Designing a minibinder against Cse2/CasB

Arginine marks this site more than any other residue, recurring along its helices and offering both a positive charge and a long stem to pack against. The target was Cse2/CasB, a type I-E CRISPR-associated protein from Streptomycetaceae, and the binder was a helical miniprotein of 92 residues. All structures and binding outcomes here were computed, not measured.

Target sequence: MPMTTAEVDTPAGHDSSALAEPRVDRLAPYDEFVMKVREACGEPGTQQALRRGLGKPLDEMPARTHAALLRRGLVPDSARPTEKRAYYAVAALIAARPRTMRKADDHAMEPEDAGAASGQDEGVADPSGADPAHTAGSETERPTDQRPSWGTSLGTSLAQAVTRDRPDGTRAGGIESRLHLLVRQETDGMYRMLPAIARHLGSSGVPIDYGRLLHDIAFWRYQRGETAMRWLEDFYRTIRRATRDD

Starting binder: MDKKVKKALKKALKDFRKFFKKFLKEYKKRREDGDDEEELEELYDEFSKKVTSNFKSTVKDDEVLEIVNEVFWDLEETAEEIFEELLDEFDD

Predicted structure:
């Protein structure tokens, strides 16, 4: 059980820790995996090895891809095959990050890893519930019973891509249909669709919450219905918020 | 509607094939010239953006788009798979 060591970097002298609520404990092991994969991708040979796993089932996975993950002990020994496939797929997606986002980051170096350490997610301050510094919160303690964040689901990300293409809030066209098809896929079909979806998100400048994605697909075989409902709810809720001026 | 869909589908397939053949030709040339994997990935990304932009500019009717868009995604997935095979050969 990963015990969080929250003292690390997050509050280090930062004045505006108006950071988002903490992520749910259930995401912690997946977020740790993502962070370690991003760190490993700092080595070009490792990044290439992980990239070569993109779109491949475990029995077609290159030996160098296996080595890149297993040598670092990143895939839990107790993971079942369906769970292992999710780790490999997400590692490959991270390594294959959309090129437009990678080029934009070349100037800024590696802020991506800081985000994976939860700092980025915290940059999105909750509007009204997490405001200790702005209020006389020291005087009047606002109830801060924040519910933990589940991050950003793929459904939310896809809706964000839609709103960038159609700001007036018209129908979500092909992305909506693609999401409906995705959530009805068996495991193999779902993994086959992810690379093109990820490329589309990258081209639209929409980031992927890889820790949440890993959580959502690791047990796809058993939880597809629940995951589908949540992705669809997130998708439509996000669309409605983007067009709520109606 | 069937007529508009057939026309848009035929156009999308033809354009996609044209852009993809051009990408394959450039890929082979750059690989022989010694381009590294990241440069070849940038070439693929450029192809992907061009064909997507062309598709969006060609299909403007939302009902036609919903139908033809699924074929376009299938073409993109196929192109991704072919590119993965090309990269596998790059290591060999």
């Amino acid at each position: 059980m990963p015990m969080t060591t929250a003292e690390v970097d997050t509050p280090a002298g930062h004045d505006s820790s108006a950071l988002a609520e903490p992520r749910v404990d259930r995401l912690a092991p997946y977020d740790e995996f993502v962070m370690k994969v991003r760190e490993a991708c700092g080595e070009p040979g490792t990044q290439q090895a992980l990239r070569r796993g993109l779109g491949k089932p475990l029995d077609e996975m290159p030996a160098r891809t296996h080595a890149a993950l297993l040598r670092r002990g990143l895939v839990p020994d107790s993971a079942r095959p369906t769970e292992k496939r999710a780790y490999y797929a997400v590692a490959a997606l991270i390594a294959a990050r959309p090129r437009t986002m990678r080029k934009a980051d070349d100037h800024a170096m590696e802020p991506e890893d800081a985000g994976a350490a939860s700092g980025q997610d915290e940059g999105v301050a909750d509007p009204s519930g997490a405001d200790p510094a702005h209020t006389a919160g020291s005087e009047t303690e606002r109830p801060t019973d924040q519910r933990p964040s589940w991050g950003t689901s793929l459904g939310t990300s896809l809706a964000q891509a839609v709103t960038r293409d159609r700001p007036d809030g018209t129908r979500a066209g092909g992305i909506e249909s693609r999401l409906h098809l995705l959530v009805r896929q068996e495991t193999d079909g779902m993994y086959r669709m992810l690379p093109a979806i990820a490329r589309h998100l990258g081209s639209s400048g929409v980031p992927i919450d890889y820790g949440r994605l890993l959580h959502d697909i690791a047990f796809w075989r058993y939880q597809r219905g629940e995951t589908a409902m949540r992705w669809l709810e997130d998708f439509y809720r996000t669309i409605r918020r983007a067009t709520r001026d109606d | 509607m069937d007529k508009k869909v057939k026309k848009a589908l035929k156009k999308a397939l033809k354009d996609f094939r044209k852009f993809f053949k051009k990408f394959l030709k450039e890929y082979k040339k750059r690989r022989e010239d010694g381009d590294d994997e990241e440069e070849l990935e940038e070439l693929y990304d450029e192809f992907s953006k061009k064909v997507t932009s062309n598709f969006k500019s060609t299909v403007k009717d939302d009902e036609v788009l919903e139908i033809v868009n699924e074929v376009f995604w299938d073409l993109e997935e196929t192109a991704e798979e072919i590119f993965e095979e090309l990269l596998d050969e790059f290591d060999d």

The binder met the target through its second and third helices, mostly by pairing acidic side chains with arginines. Each mutant was made from, and compared with, the best design so far, called the reference.

1. With D62K+W73L, the complex was predicted to form far less readily. In the binder's third helix, Asp62 had formed a salt bridge with target Arg166, while Trp73 had packed against target Arg178, Ala196, Ile197 and His200. The mutant could not be placed reliably. Either reversing the charge or shrinking the broad ring could have been responsible.

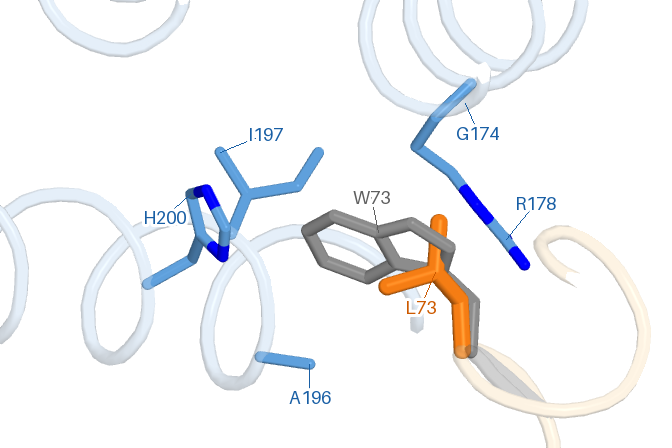
W73L laid onto the earlier pose near target Arg178, Ala196, Ile197 and His200, with the old side chain gray, the new one orange and target residues blue. Dashes in these pictures mark polar contacts in a single prediction; the description keeps to bonds found in a majority of the models.

2. Under D88I, the modelled interface became weaker. Binder Asp88, late in the third helix, had paired with target Lys56. Isoleucine cannot make that salt bridge, which may explain the decline, although the mutant's pose was too uncertain to show new contacts.

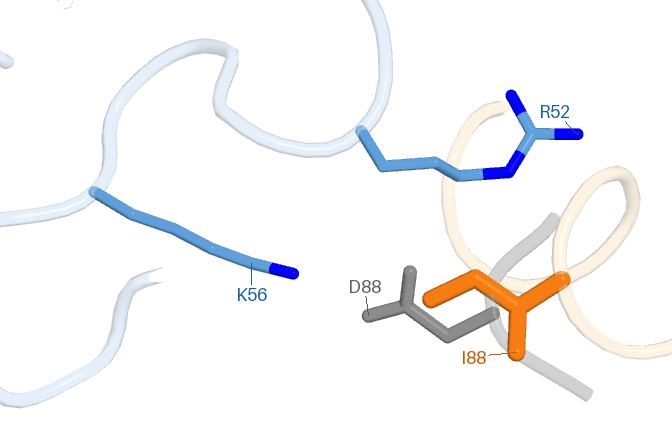
D88I beside target Arg52 and Lys56.

3. E41L+F83Y was expected to weaken binding greatly. Glu41, in the binder's second helix, had formed a salt bridge with target Arg51, which Phe83 in the third helix only grazed. No dependable pose emerged. Putting leucine against a charged partner was a plausible cause, but the added tyrosine hydroxyl could not be excluded.

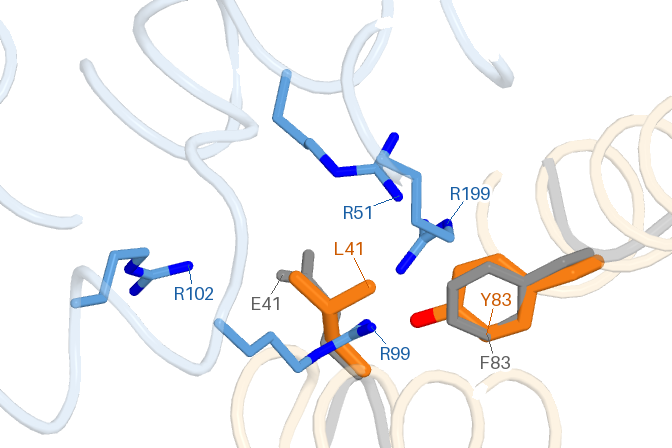
E41L+F83Y laid onto the earlier pose near target Arg51, Arg99, Arg102 and Arg199.

4. By the model's reckoning, the L87Y mutant was a far weaker binder than the reference. Leu87, in the binder's third helix, had packed against target Arg52 and hydrogen-bonded to it through the backbone. The mutant's placement was uncertain, but a long, rigid ring may not have fitted where leucine lay against the arginine.

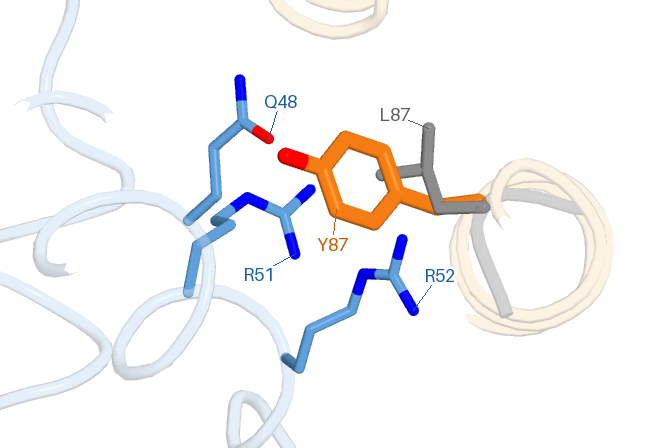
L87Y beside target Gln48, Arg51 and Arg52.

5. The E41Y mutant was classed as strongly affinity-reducing in the prediction. It removed binder Glu41's salt bridge to target Arg51, this time with no accompanying substitution, and yielded no trustworthy pose. A bulky, largely nonpolar side chain seemed ill suited to this charged spot.

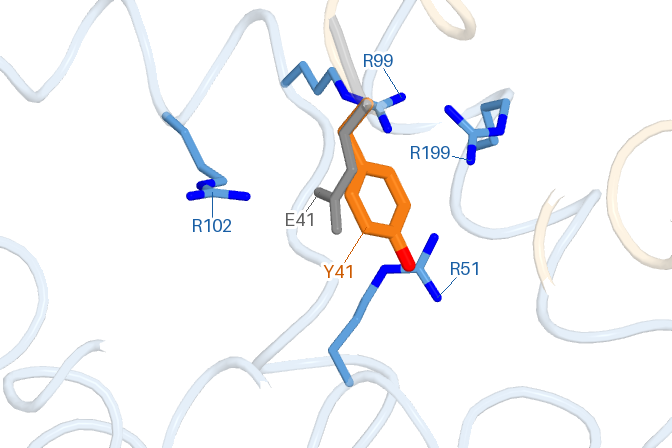
E41Y laid onto the earlier pose near target Arg51, Arg99, Arg102 and Arg199.

6. When the binder carried E42D+E77Q, the complex was predicted to form more readily. In the second helix, Glu42 had only brushed target Arg99, whereas the shorter Asp42 formed a salt bridge with it. In the third, Gln77 gave up glutamate's salt bridge to target Arg178, stayed against Met193 and added packing on Arg192. Binder Glu41 also gained a hydrogen bond to target Gln47. Better charge placement or the new packing may have helped, and both substitutions entered the reference.

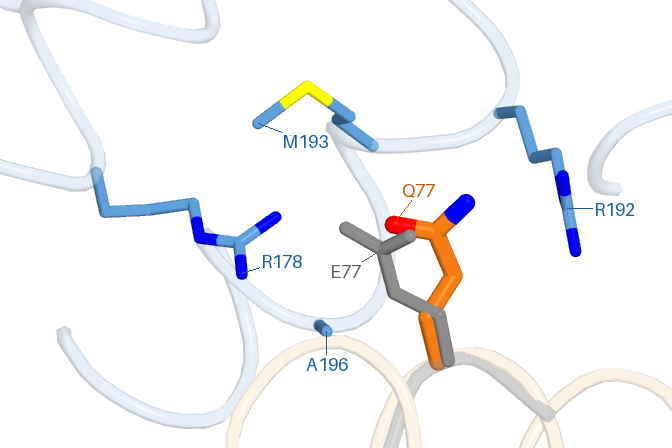
E77Q among target Arg178, Arg192, Met193 and Ala196.

7. Under E37R, the computed interface became much weaker. Glu37, in the binder's second helix, had packed on target Gln48 and formed a salt bridge with Arg52. Arginine kept only the packing, and neighbouring binder Glu38 lost its salt bridge to target Arg102. Repulsion between like charges probably unsettled this patch.

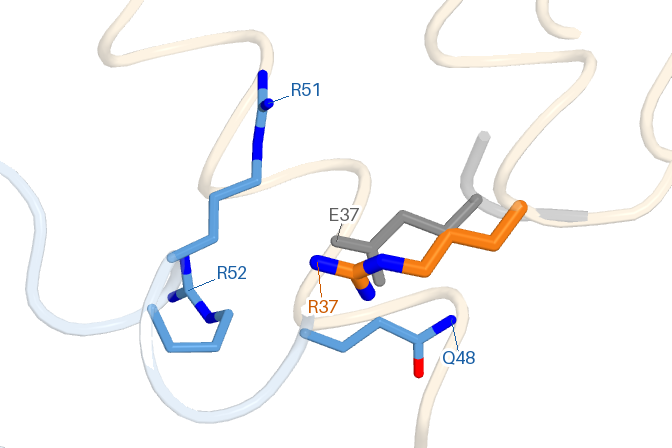
E37R beside target Gln48, Arg51 and Arg52.

8. E37K was expected to weaken binding sharply. Lysine likewise replaced the acidic partner of target Arg52, and here no reliable pose was found. Since the two cations differ in shape, their shared result pointed to charge as the problem.

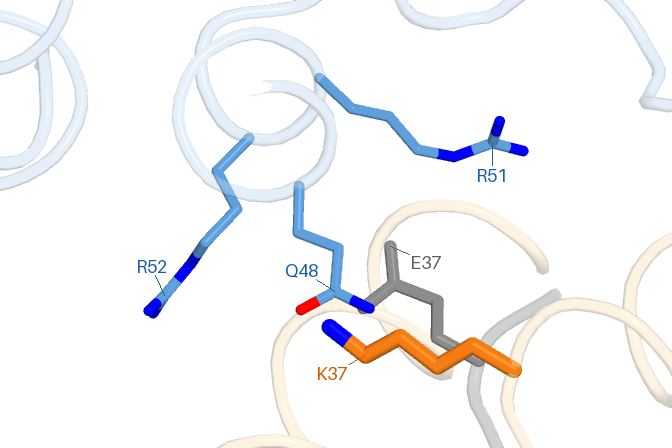
E37K beside target Gln48, Arg51 and Arg52.

9. The model rated W73H+F83Q a far weaker binder than the reference. Histidine offered less surface than binder Trp73 had spread across the target around Arg178, and glutamine replaced the ring of binder Phe83, which had scarcely reached target Arg51. The pose was unresolved. This result and mutant 1 suggested that tryptophan mattered, though neither changed it alone.

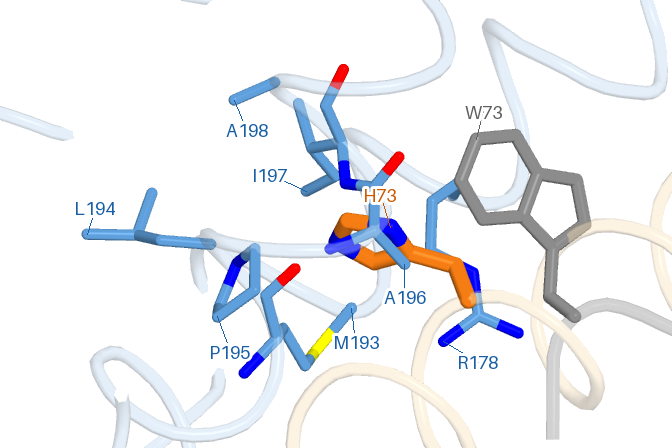
W73H laid onto the earlier pose near target Arg178, Met193, Ala196 and Ile197.

10. For E84Y, the computed classification was strongly affinity-reducing. Glu84, in the binder's third helix, had formed a salt bridge with target Arg51 and packed on Leu54. Tyrosine packed on both and hydrogen-bonded to Arg51, while binder Glu41 lost a salt bridge to target Arg102. Extra packing and a neutral hydrogen bond apparently could not replace the charge pairing.

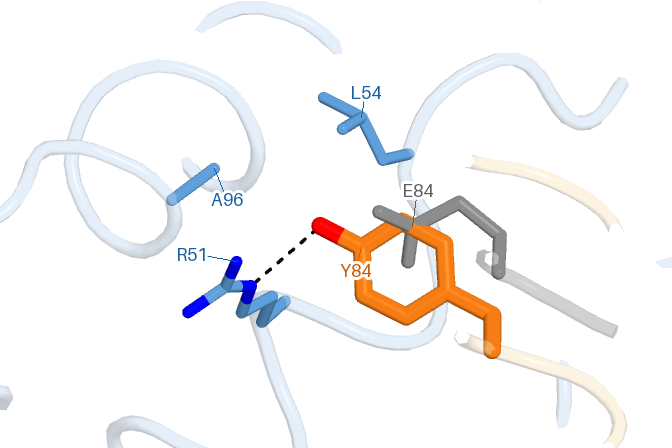
E84Y beside target Arg51, Leu54 and Ala96.

11. With E41N, the complex was predicted to form about as readily as before. Binder Glu41 had made salt bridges to target Arg51 and Arg102 and a hydrogen bond to Gln47. Asparagine instead hydrogen-bonded to Arg51 and Arg199. Set beside the leucine and tyrosine mutants, this suggested that the position needed a compact polar group more than a charge. The reference retained Glu41.

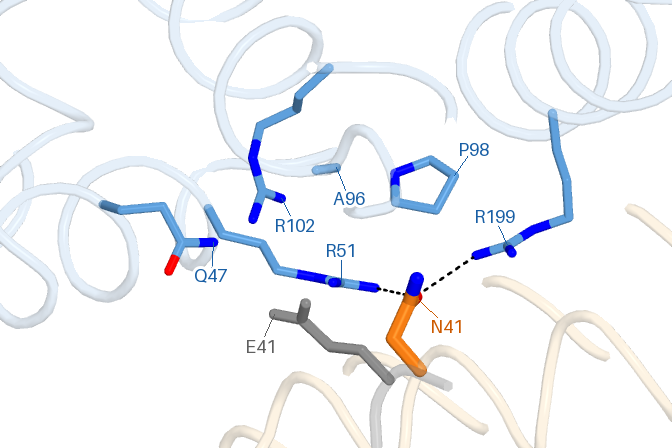
E41N among target Gln47, Arg51, Arg102 and Arg199.

12. Under E80Q+F90L, the modelled interface became stronger. In the binder's third helix, Gln80 traded glutamate's salt bridge to target Arg199 for packing on Pro195 and Arg199, and nearby Gln77 gained contact with target Ala196. Leu90, like the phenylalanine before it, only skimmed target Arg52. A neutral amide may have suited this partly nonpolar patch, but the substitutions were not tested separately. Both were carried forward.

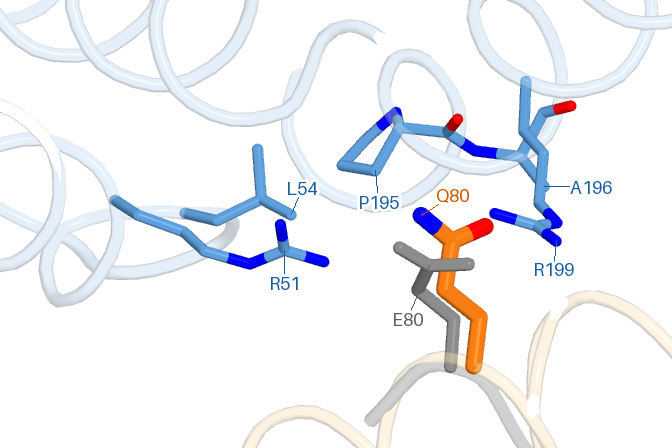
E80Q with target Arg51, Leu54, Pro195, Ala196 and Arg199.

13. K56N was expected to improve binding. Lys56, in the binder's second helix, had no lasting target contact in the reference. Asparagine packed on Gly169 in a target loop and made a backbone hydrogen bond with Arg171. The pose shifted, bringing binder Thr52 and Ser53 against target Asp168 and drawing binder Asn69 away from target Gly174. A shorter, uncharged side chain probably let the loop approach. This mutant became the reference.

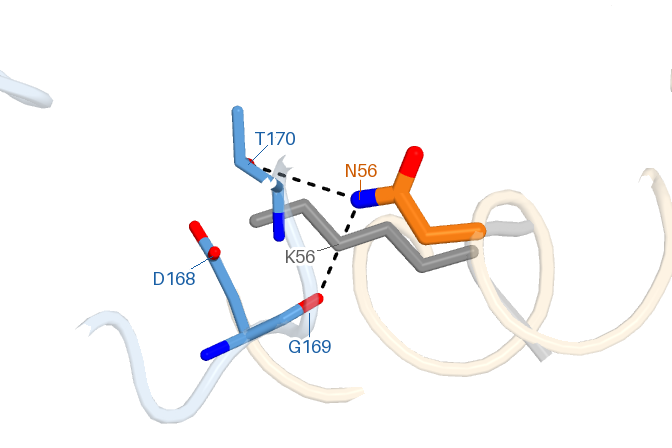
K56N near target Asp168, Gly169 and Thr170, with the old binder laid onto the new pose.

14. By the model's reckoning, V59T bound about as well as the reference. In the loop between the binder's second and third helices, both valine and the similarly shaped threonine made a backbone hydrogen bond with target Arg171. That bond presumably depended little on the side chain, and Val59 stayed.

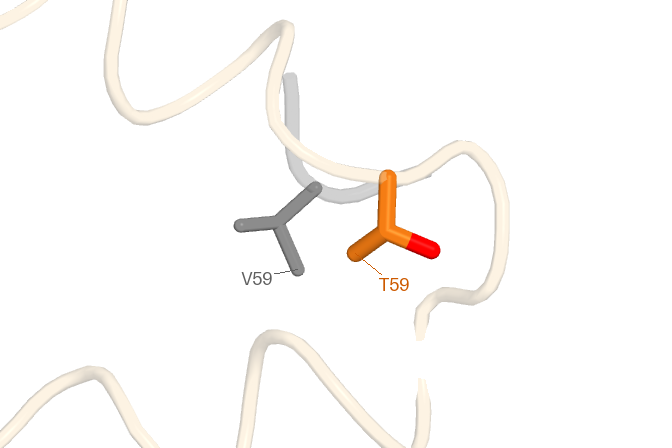
V59T, with no target residue close enough to be drawn.

15. The prediction classed T52I+N69S as affinity-reducing. Binder Thr52 had packed on target Asp168, whereas isoleucine only grazed His200. At binder position 69, a faint contact with target Gly174 became an equally faint one with Ser177. Binder Leu65 also lost contact with target Arg171, and binder Glu76 with target His200. A looser hold on the loop may explain the decline, though neither substitution could be singled out.

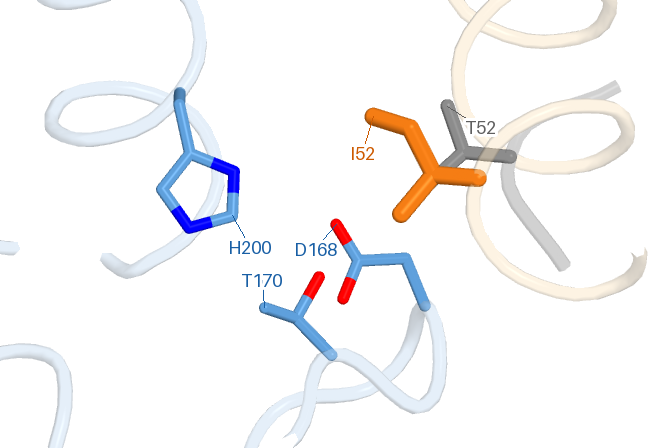
T52I near target Asp168, Thr170 and His200.

The best design was mutant 13, carrying E42D+K56N+E77Q+E80Q+F90L. It was predicted to bind far better than the starting design, with a confidently modelled interface.

Final binder: MDKKVKKALKKALKDFRKFFKKFLKEYKKRREDGDDEEELEDLYDEFSKKVTSNFNSTVKDDEVLEIVNEVFWDLEQTAQEIFEELLDELDD

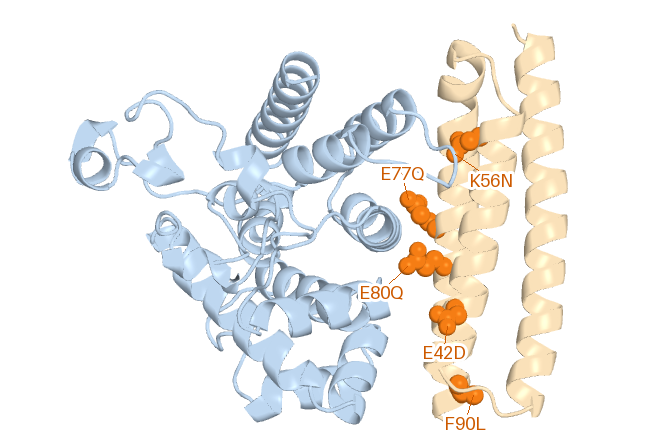
The final complex, with the target pale blue, the binder pale orange and side chains that differ from the start as orange spheres.

For this target, the predictions favor acidic side chains at binder positions 37, 84 and 88, facing target Arg51 and Arg52, and a compact polar residue such as glutamate or asparagine at 41. They favor leucine at 87 and, less certainly, tryptophan at 73, which ended up against target Ser177, Arg178 and Leu181. Glutamines at 77 and 80 suited the target's Met193 and Pro195, though each arrived with a second substitution. Asparagine at 56, with Thr52 and Ser53 alongside, engaged the target loop from Asp168 to Arg171. The predictions argue against a positive charge at 37, tyrosine at 41, 84 or 87, and isoleucine at 88.